The target is a pentatricopeptide repeat-containing protein from Pentapetalae: MDFLMLITAYGKQGDFIKAKRVLSYMNRNGYVPSVGSHTALMEAYGRGGQYNKGKAVFRRMQTSGPEPSALTYQVILKISVEGNKFKEADAVFEDLIKDEKSPLKPDQNMFHMMIYMHRKAGNYEKARKFFLLNG

The starting design is a 94-residue minibinder: DIEVRIVRDMINKDLDEDEVQDGVHEVVLAFEDIVDKQGDREALRLLKEIEREAEKVARYKKKGDKRRYKRAAERLLRLVKRFLRRSERNRRRR

Predicted starting complex, target first:
């Protein structure tokens, strides 16, 4: 059984109940969930309206592994923006910028999300700042 | 332990409602994984108590009931420590 494909499908559907069941089954049977599996659970929570639980998954990855991937950062940023969690979205973006030794850099989609979010929040000076950084 | 520190901060720092919610979710997620890996029914029962007490902590924070909030957070801290001690005993038996 391909657990990654299964949890990814549930993640895209926002079915965090089934996504969590797959992860729990993996843990009970000695399988080690990958970065992709954790990221899919994050996506399931975000699309399913459980954005705070998705954020908790991300924090666990940062402290206990597996290390977040570029896709992981795209997903956590997306669910933070969709949840109107502006402080959390800013913090995620700052993590990417501050880590000079990481190969992970913000991409165009991430900049566009930050611009959109700050305009929506009325933070026009911050939105302009991200627009200028994108260049 | 990260989970002990998270709950200790609820007692000793002036956290806002979002920070309290974030901490609760992080602790519960970590303990769900432990219960799944160890299969311990008593740890599962203790996790249920932790979830219920965490809901009280969040509720009293929202209401601004500082006395009940602190008392619930202190009970939560004791439950978290008890869970971690049981989890450590289970790990050593393997």
């Amino acid at each position: 059984m391909d657990f990654l494909m299964l949890i990814t499908a549930y993640g895209k559907q926002g079915d965090f109940i089934k996504a969590k069941r797959v992860l729990s089954y993996m843990n009970r049977n000695g399988y080690v969930p990958s970065v992709g599996s954790h990221t899919a659970l994050m996506e399931a929570y975000g699309r399913g309206g459980q954005y705070n639980k998705g954020k908790a998954v991300f924090r666990r990855m940062q402290t206990s592994g597996p290390e977040p991937s570029a896709l992981t950062y795209q997903v956590i940023l997306k669910i933070s923006v969709e949840g109107n969690k502006f402080k959390e979205a800013d913090a995620v973006f700052e993590d990417l910028i501050k880590d000079e030794k990481s190969p992970l850099k913000p991409d165009q989609n991430m900049f566009h999300m930050m611009i959109y979010m700050h305009r929506k929040a009325g933070n026009y000076e911050k939105a302009r700042k991200f627009f200028l950084l994108n260049g | 332990d990260i989970e002990v520190r998270i709950v200790r901060d609820m007692i000793n720092k002036d956290l806002d409602e979002d920070e309290v919610q974030d901490g609760v979710h992080e602790v519960v997620l970590a303990f769900e994984d432990i219960v799944d890996k160890q299969g311990d029914r008593e740890a599962l029962r203790l996790l249920k108590e932790i979830e219920r007490e965490a809901e009280k902590v969040a509720r009293y924070k929202k209401k601004g009931d500082k006395r009940r909030y602190k008392r619930a957070a202190e009970r939560l801290l004791r439950l978290v420590k008890r869970f971690l001690r049981r989890s450590e005993r289970n790990r050593r038996r393997r």

The binder's second helix lies against target helices rich in lysine and arginine, with a nonpolar patch at target A56 and V57. All structures and binding effects here are computed, not measured. Each trial mutates the incumbent, the best design so far. Residues belong to the binder unless marked as the target's.

## Trial 1

H25 rests against target N52 and K53, while M10 and binder R59 make no steady contact. Is binding gained or reduced with M to I at position 10, H to F at 25 and R to E at 59?

Result: Greatly reduced, the prediction says, with no reliable pose. Phenylalanine may suit those polar neighbours poorly, though the other mutations could contribute.

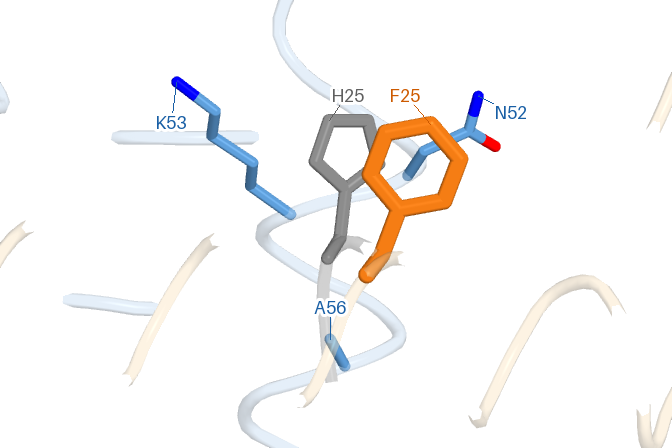
H to F at position 25 beside target N52, K53 and A56, with the old side chain gray, the new orange and target residues blue. These views use one predicted model apiece and draw its polar contacts as dashes; only those that persist from model to model count as bonds in the text.

## Trial 2

Is it favourable to change D to E at position 18, H to D at 25 and E to Q at 51? Of these, only H25 steadily touches the target.

Result: Yes, it is predicted to be favourable, and this becomes the incumbent. D25 only grazes target N52, K53 and A56, E18 sits near the like-charged target E88, and Q51 makes no steady contact. D36 gains a salt bridge to target R28, while E26 loses its packing against target R59. An acid at 25 may complement the positive surface.

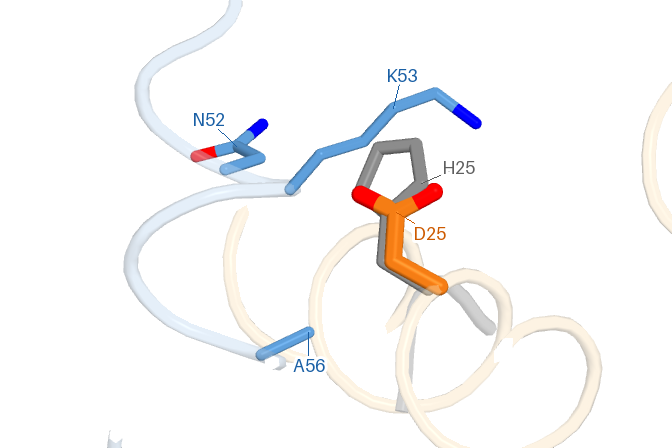
H to D at position 25, with target N52, K53 and A56.

## Trial 3

E18 lies near target E88, while E26 and E32 form salt bridges with target R59 and K20 respectively. Would E to D at positions 18 and 26, with E to K at 32, leave binding unaffected?

Result: No, predicted binding drops sharply, and the pose is uncertain. K32 probably repels target K20, and the shorter D26 may not reach its partner.

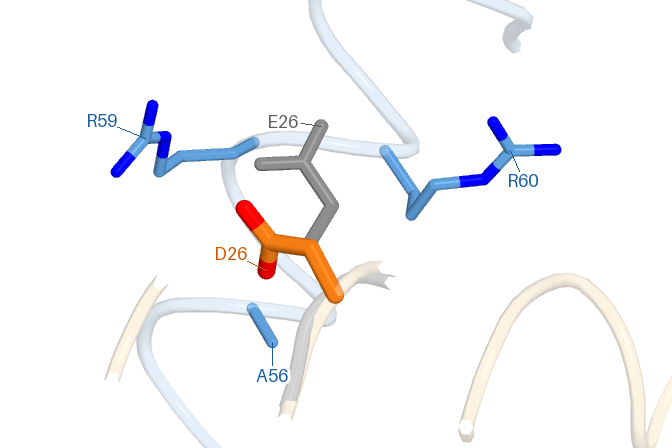
E to D at position 26, overlaid on the earlier pose, with target A56, R59 and R60.

## Trial 4

D25 brushes the target, E26 pairs with target R59, and K37 leans on target N27. What is the binding outcome of D to G at position 25, E to Q at 26 and K to M at 37?

Result: A large predicted reduction, with no dependable placement. Glycine may weaken the helix, and glutamine lacks the charge for a salt bridge.

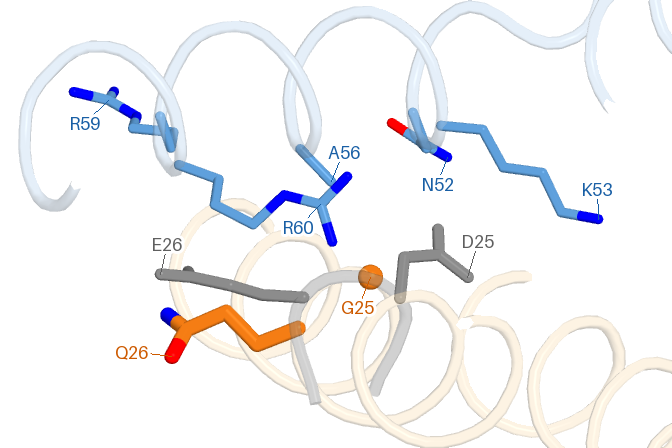
D to G at position 25 and E to Q at 26, with target K53, R59 and R60.

## Trial 5

L29 covers target A56 and V57, E26 pairs with target R59, and E18 neighbours target E88. Does changing E to T at position 18, E to Q at 26 and L to R at 29 cost any binding?

Result: Yes, much of the modelled binding is lost, and no convincing complex forms. Arginine likely puts charge on a nonpolar patch already ringed by positive residues.

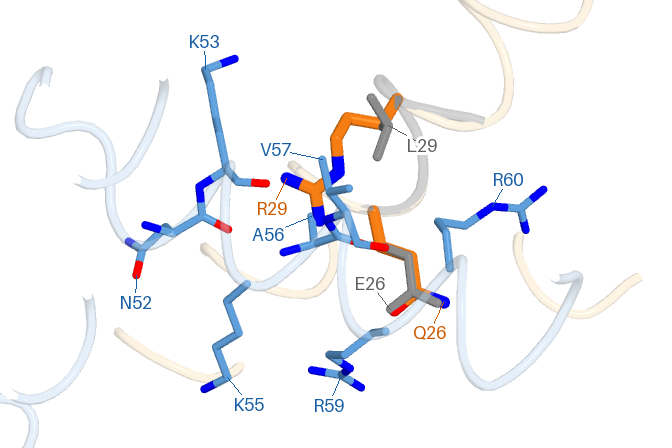
L to R at position 29 and E to Q at 26, overlaid on the earlier pose, with target A56, V57 and R59.

## Trial 6

D22 forms salt bridges with target K55 and R59, while R5 has no steady partner. Is binding preserved with R to K at position 5 and D to T at 22?

Result: Preserved and greatly improved in the prediction, so both mutations carry forward. T22 hydrogen-bonds to target N52 and packs against target K55 and A56. E18 gains a salt bridge to target K85, and D25 settles against target K53. Since K5 makes no steady contact, threonine's compact fit is the likelier cause, despite the lost salt bridges.

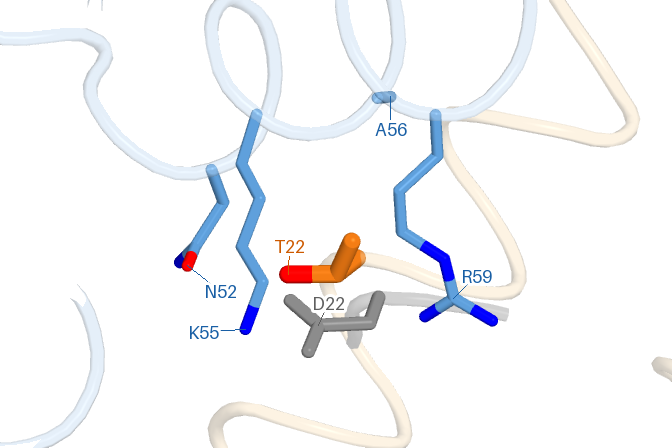
D to T at position 22, with target N52, K55, A56 and R59.

## Trial 7

I2 touches target T63, T22 hydrogen-bonds to target N52, and A30 meets target R60. Is binding gained or reduced with I to T at position 2, T to F at 22 and A to D at 30?

Result: Computed binding is heavily reduced, leaving no trustworthy pose. Phenylalanine cannot keep the hydrogen bond, and both F22 and D30 may crowd the interface.

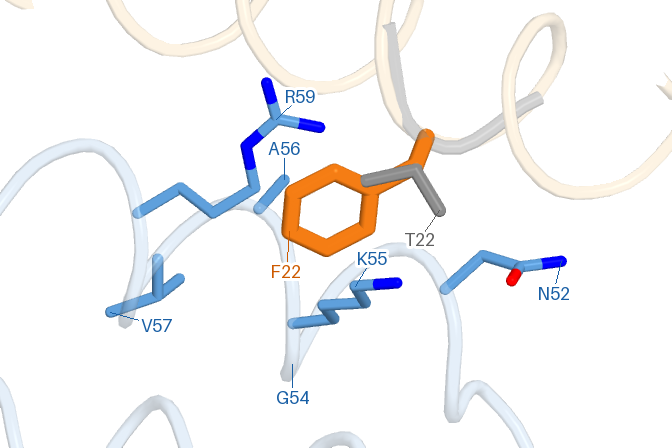
T to F at position 22, overlaid on the earlier pose, with target N52, K55 and A56.

## Trial 8

E18 pairs with target K85, D33 with target K20 and R60, and both D33 and K37 contact target N27. Is it favourable to change E to T at position 18, D to W at 33 and K to H at 37?

Result: No, it is predicted to be strongly unfavourable, with the pose unresolved. Lost salt bridges and tryptophan's bulk are plausible causes.

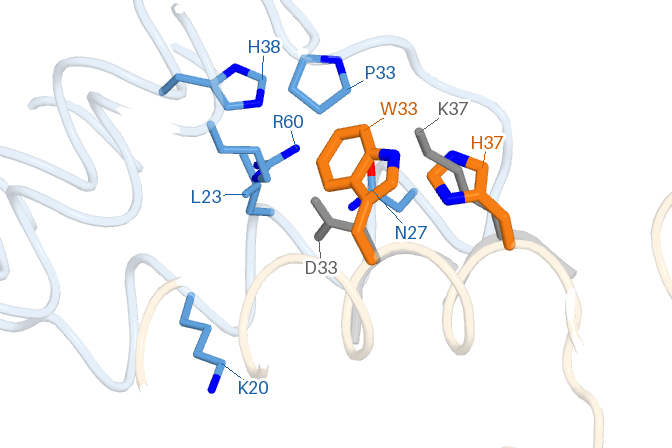
D to W at position 33 and K to H at 37, with target K20, N27 and R60.

## Trial 9

D25 touches target K53, E26 pairs with target R59, and E26 and A30 both meet target R60. Would D to E at position 25, E to K at 26 and A to Y at 30 leave binding unaffected?

Result: No, expected binding falls steeply, and no clear pose emerges. Lysine probably repels the target arginines, while tyrosine may not fit where alanine does.

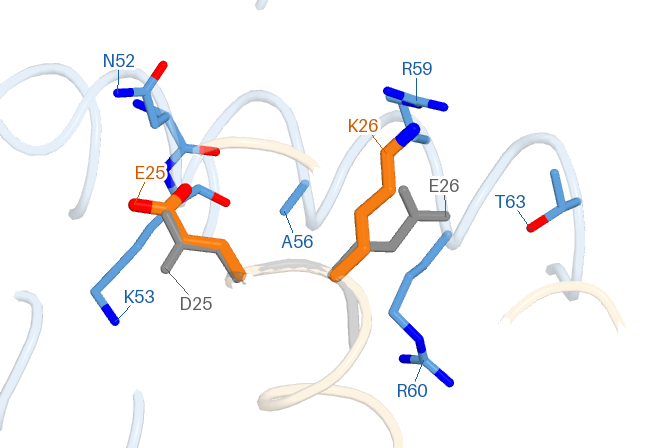
D to E at position 25 and E to K at 26, overlaid on the earlier pose, with target K53, R59 and R60.

## Trial 10

E18 pairs with target K85, L29 covers the nonpolar patch, and D36 engages target S24, N27 and R28. What is the outcome of E to W at position 18, L to I at 29 and D to N at 36?

Result: A large reduction in predicted binding, without a reliable complex. Removing the acids that pair with target K85 and R28 may explain it. Isoleucine's own effect cannot be separated.

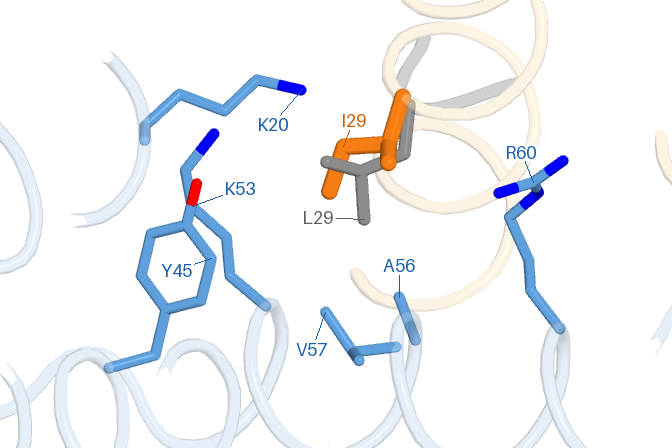
L to I at position 29, overlaid on the earlier pose, with target A56, V57 and R60.

## Trial 11

E18, E26 and K37 contact target K85, R59 and N27 respectively. Does changing E to R at position 18, E to Q at 26 and K to M at 37 cost anything?

Result: Yes, modelled binding suffers badly, and the placement is uncertain. Reversing one acid and neutralising another probably spoils the match to this positive surface.

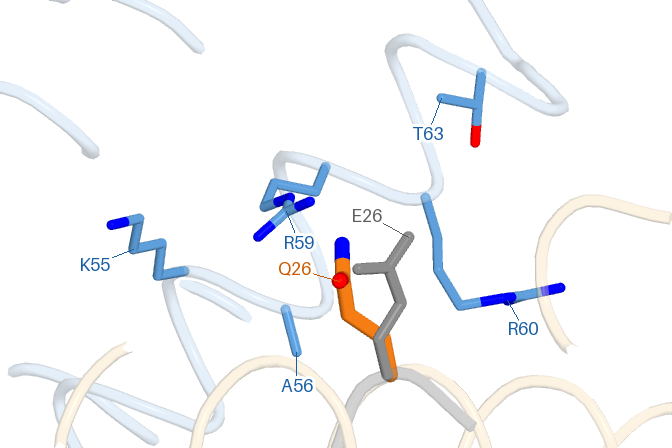
E to Q at position 26, overlaid on the earlier pose, with target R59 and R60.

## Trial 12

E18 pairs with target K85, L29 rests on target A56 and V57, and K37 touches target N27. Is binding preserved with E to D at position 18, L to F at 29 and K to R at 37?

Result: Predicted binding is preserved and improved, making this the incumbent. F29 reaches target K20, L23, L41, V57 and R60. D18 keeps the salt bridge and adds a backbone hydrogen bond with target N52, while R37 hydrogen-bonds to target N27. E26 shifts its packing from target R60 to target A56, and D33 loses its bridge to target K20. Broader nonpolar packing and the new hydrogen bonds may both help.

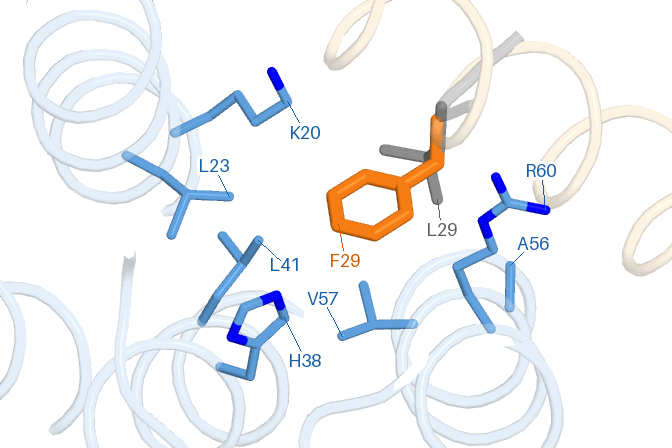
L to F at position 29, with target K20, L23, L41, V57 and R60.

## Trial 13

E3 pairs with target R60, while T22 and R37 hydrogen-bond to target N52 and N27 respectively. Is binding gained or reduced with E to D at position 3, T to D at 22 and R to K at 37?

Result: Greatly reduced in the prediction, with no settled pose. This fits the apparent preference for threonine in trial 6, though the shorter D3 and K37 may also lose contacts.

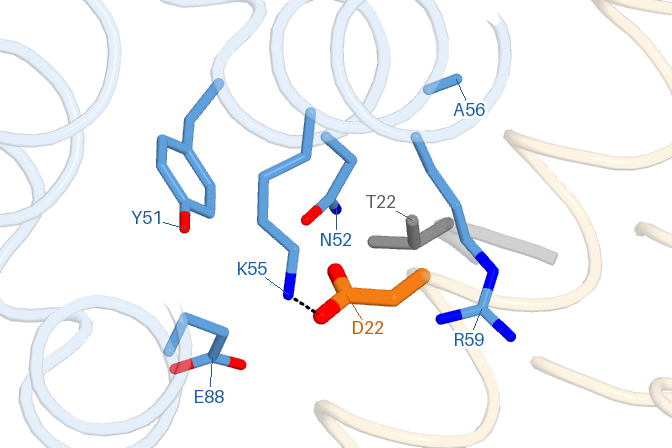
T to D at position 22, with target N52, K55 and R59.

## Trial 14

Q21 and T22 contact target N52, and A30 sits against target R60. Is it favourable to change Q to L at position 21, T to Q at 22 and A to D at 30?

Result: No, it is computed to be highly unfavourable, and the pose is unreliable. Glutamine may be too long at 22. D30 again appears in a losing variant despite the nearby target arginine, but never alone.

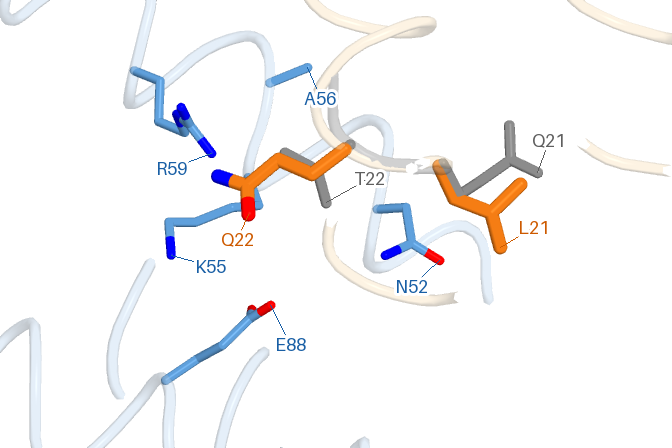
Q to L at position 21 and T to Q at 22, overlaid on the earlier pose, with target N52 and K55.

## Trial 15

I2 touches target T63, E26 lies against target A56 and R59, and D33 hydrogen-bonds to target N27. Would I to A at position 2, E to Y at 26 and D to H at 33 leave binding unaffected?

Result: No, predicted binding drops sharply, and the binder adopts a different pose. Y26 hydrogen-bonds to the backbone of target M1 and touches target D2, F3 and L6. H33 meets target M1, and A2 has no steady partner. Losing both acids may weaken attraction to the original site.

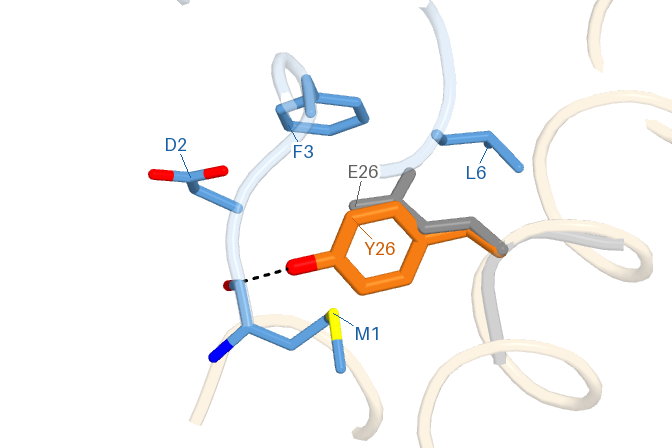
E to Y at position 26, the old binder overlaid on the new pose, with target M1, D2, F3 and L6.

## Trial 16

T22 contacts target N52 and K55, and E26 contacts target A56 and R59. What is the outcome of T to Y at position 22 and E to D at 26?

Result: A large predicted reduction in binding, with no convincing pose. Tyrosine may be too bulky and aspartate too short.

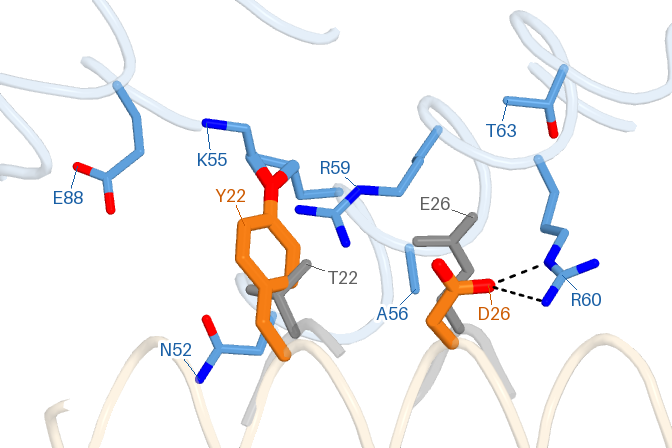
T to Y at position 22 and E to D at 26, with target N52, K55, A56 and R59.

## What this target wants

The best design carries the mutations of trials 2, 6 and 12, with position 18 back at D: DIEVKIVRDMINKDLDEDEVQTGVDEVVFAFEDIVDRQGDREALRLLKEIQREAEKVARYKKKGDKRRYKRAAERLLRLVKRFLRRSERNRRRR

Its interface is confidently modelled, and it is predicted to bind far better than the start.

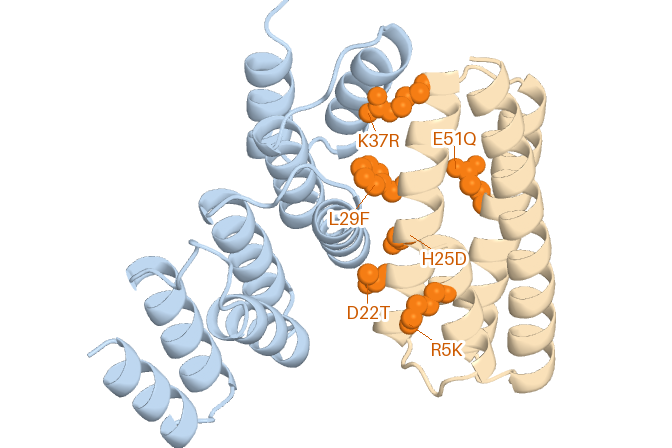
The final complex, target pale blue and binder pale orange, with side chains that differ from the start as orange spheres.

The predictions favour an acidic helix face with a nonpolar centre. D18, D25, E32 and D36 pair with target K85, K53, K20 and R28 respectively, while aromatic F29 reaches target L23, L41 and V57. Position 22 appears to want a compact hydrogen-bonding residue, 26 the length and charge of glutamate, and 30 something small. Polar D33 and R37 hydrogen-bond to target N27, with I2 and E3 adding support from the first helix.

The predictions argue against bulk or aspartate at 22, larger residues at 30, positive charge at 26, 29 or 32, and removing interface acids. Because every trial combines mutations, each single-position preference remains an inference.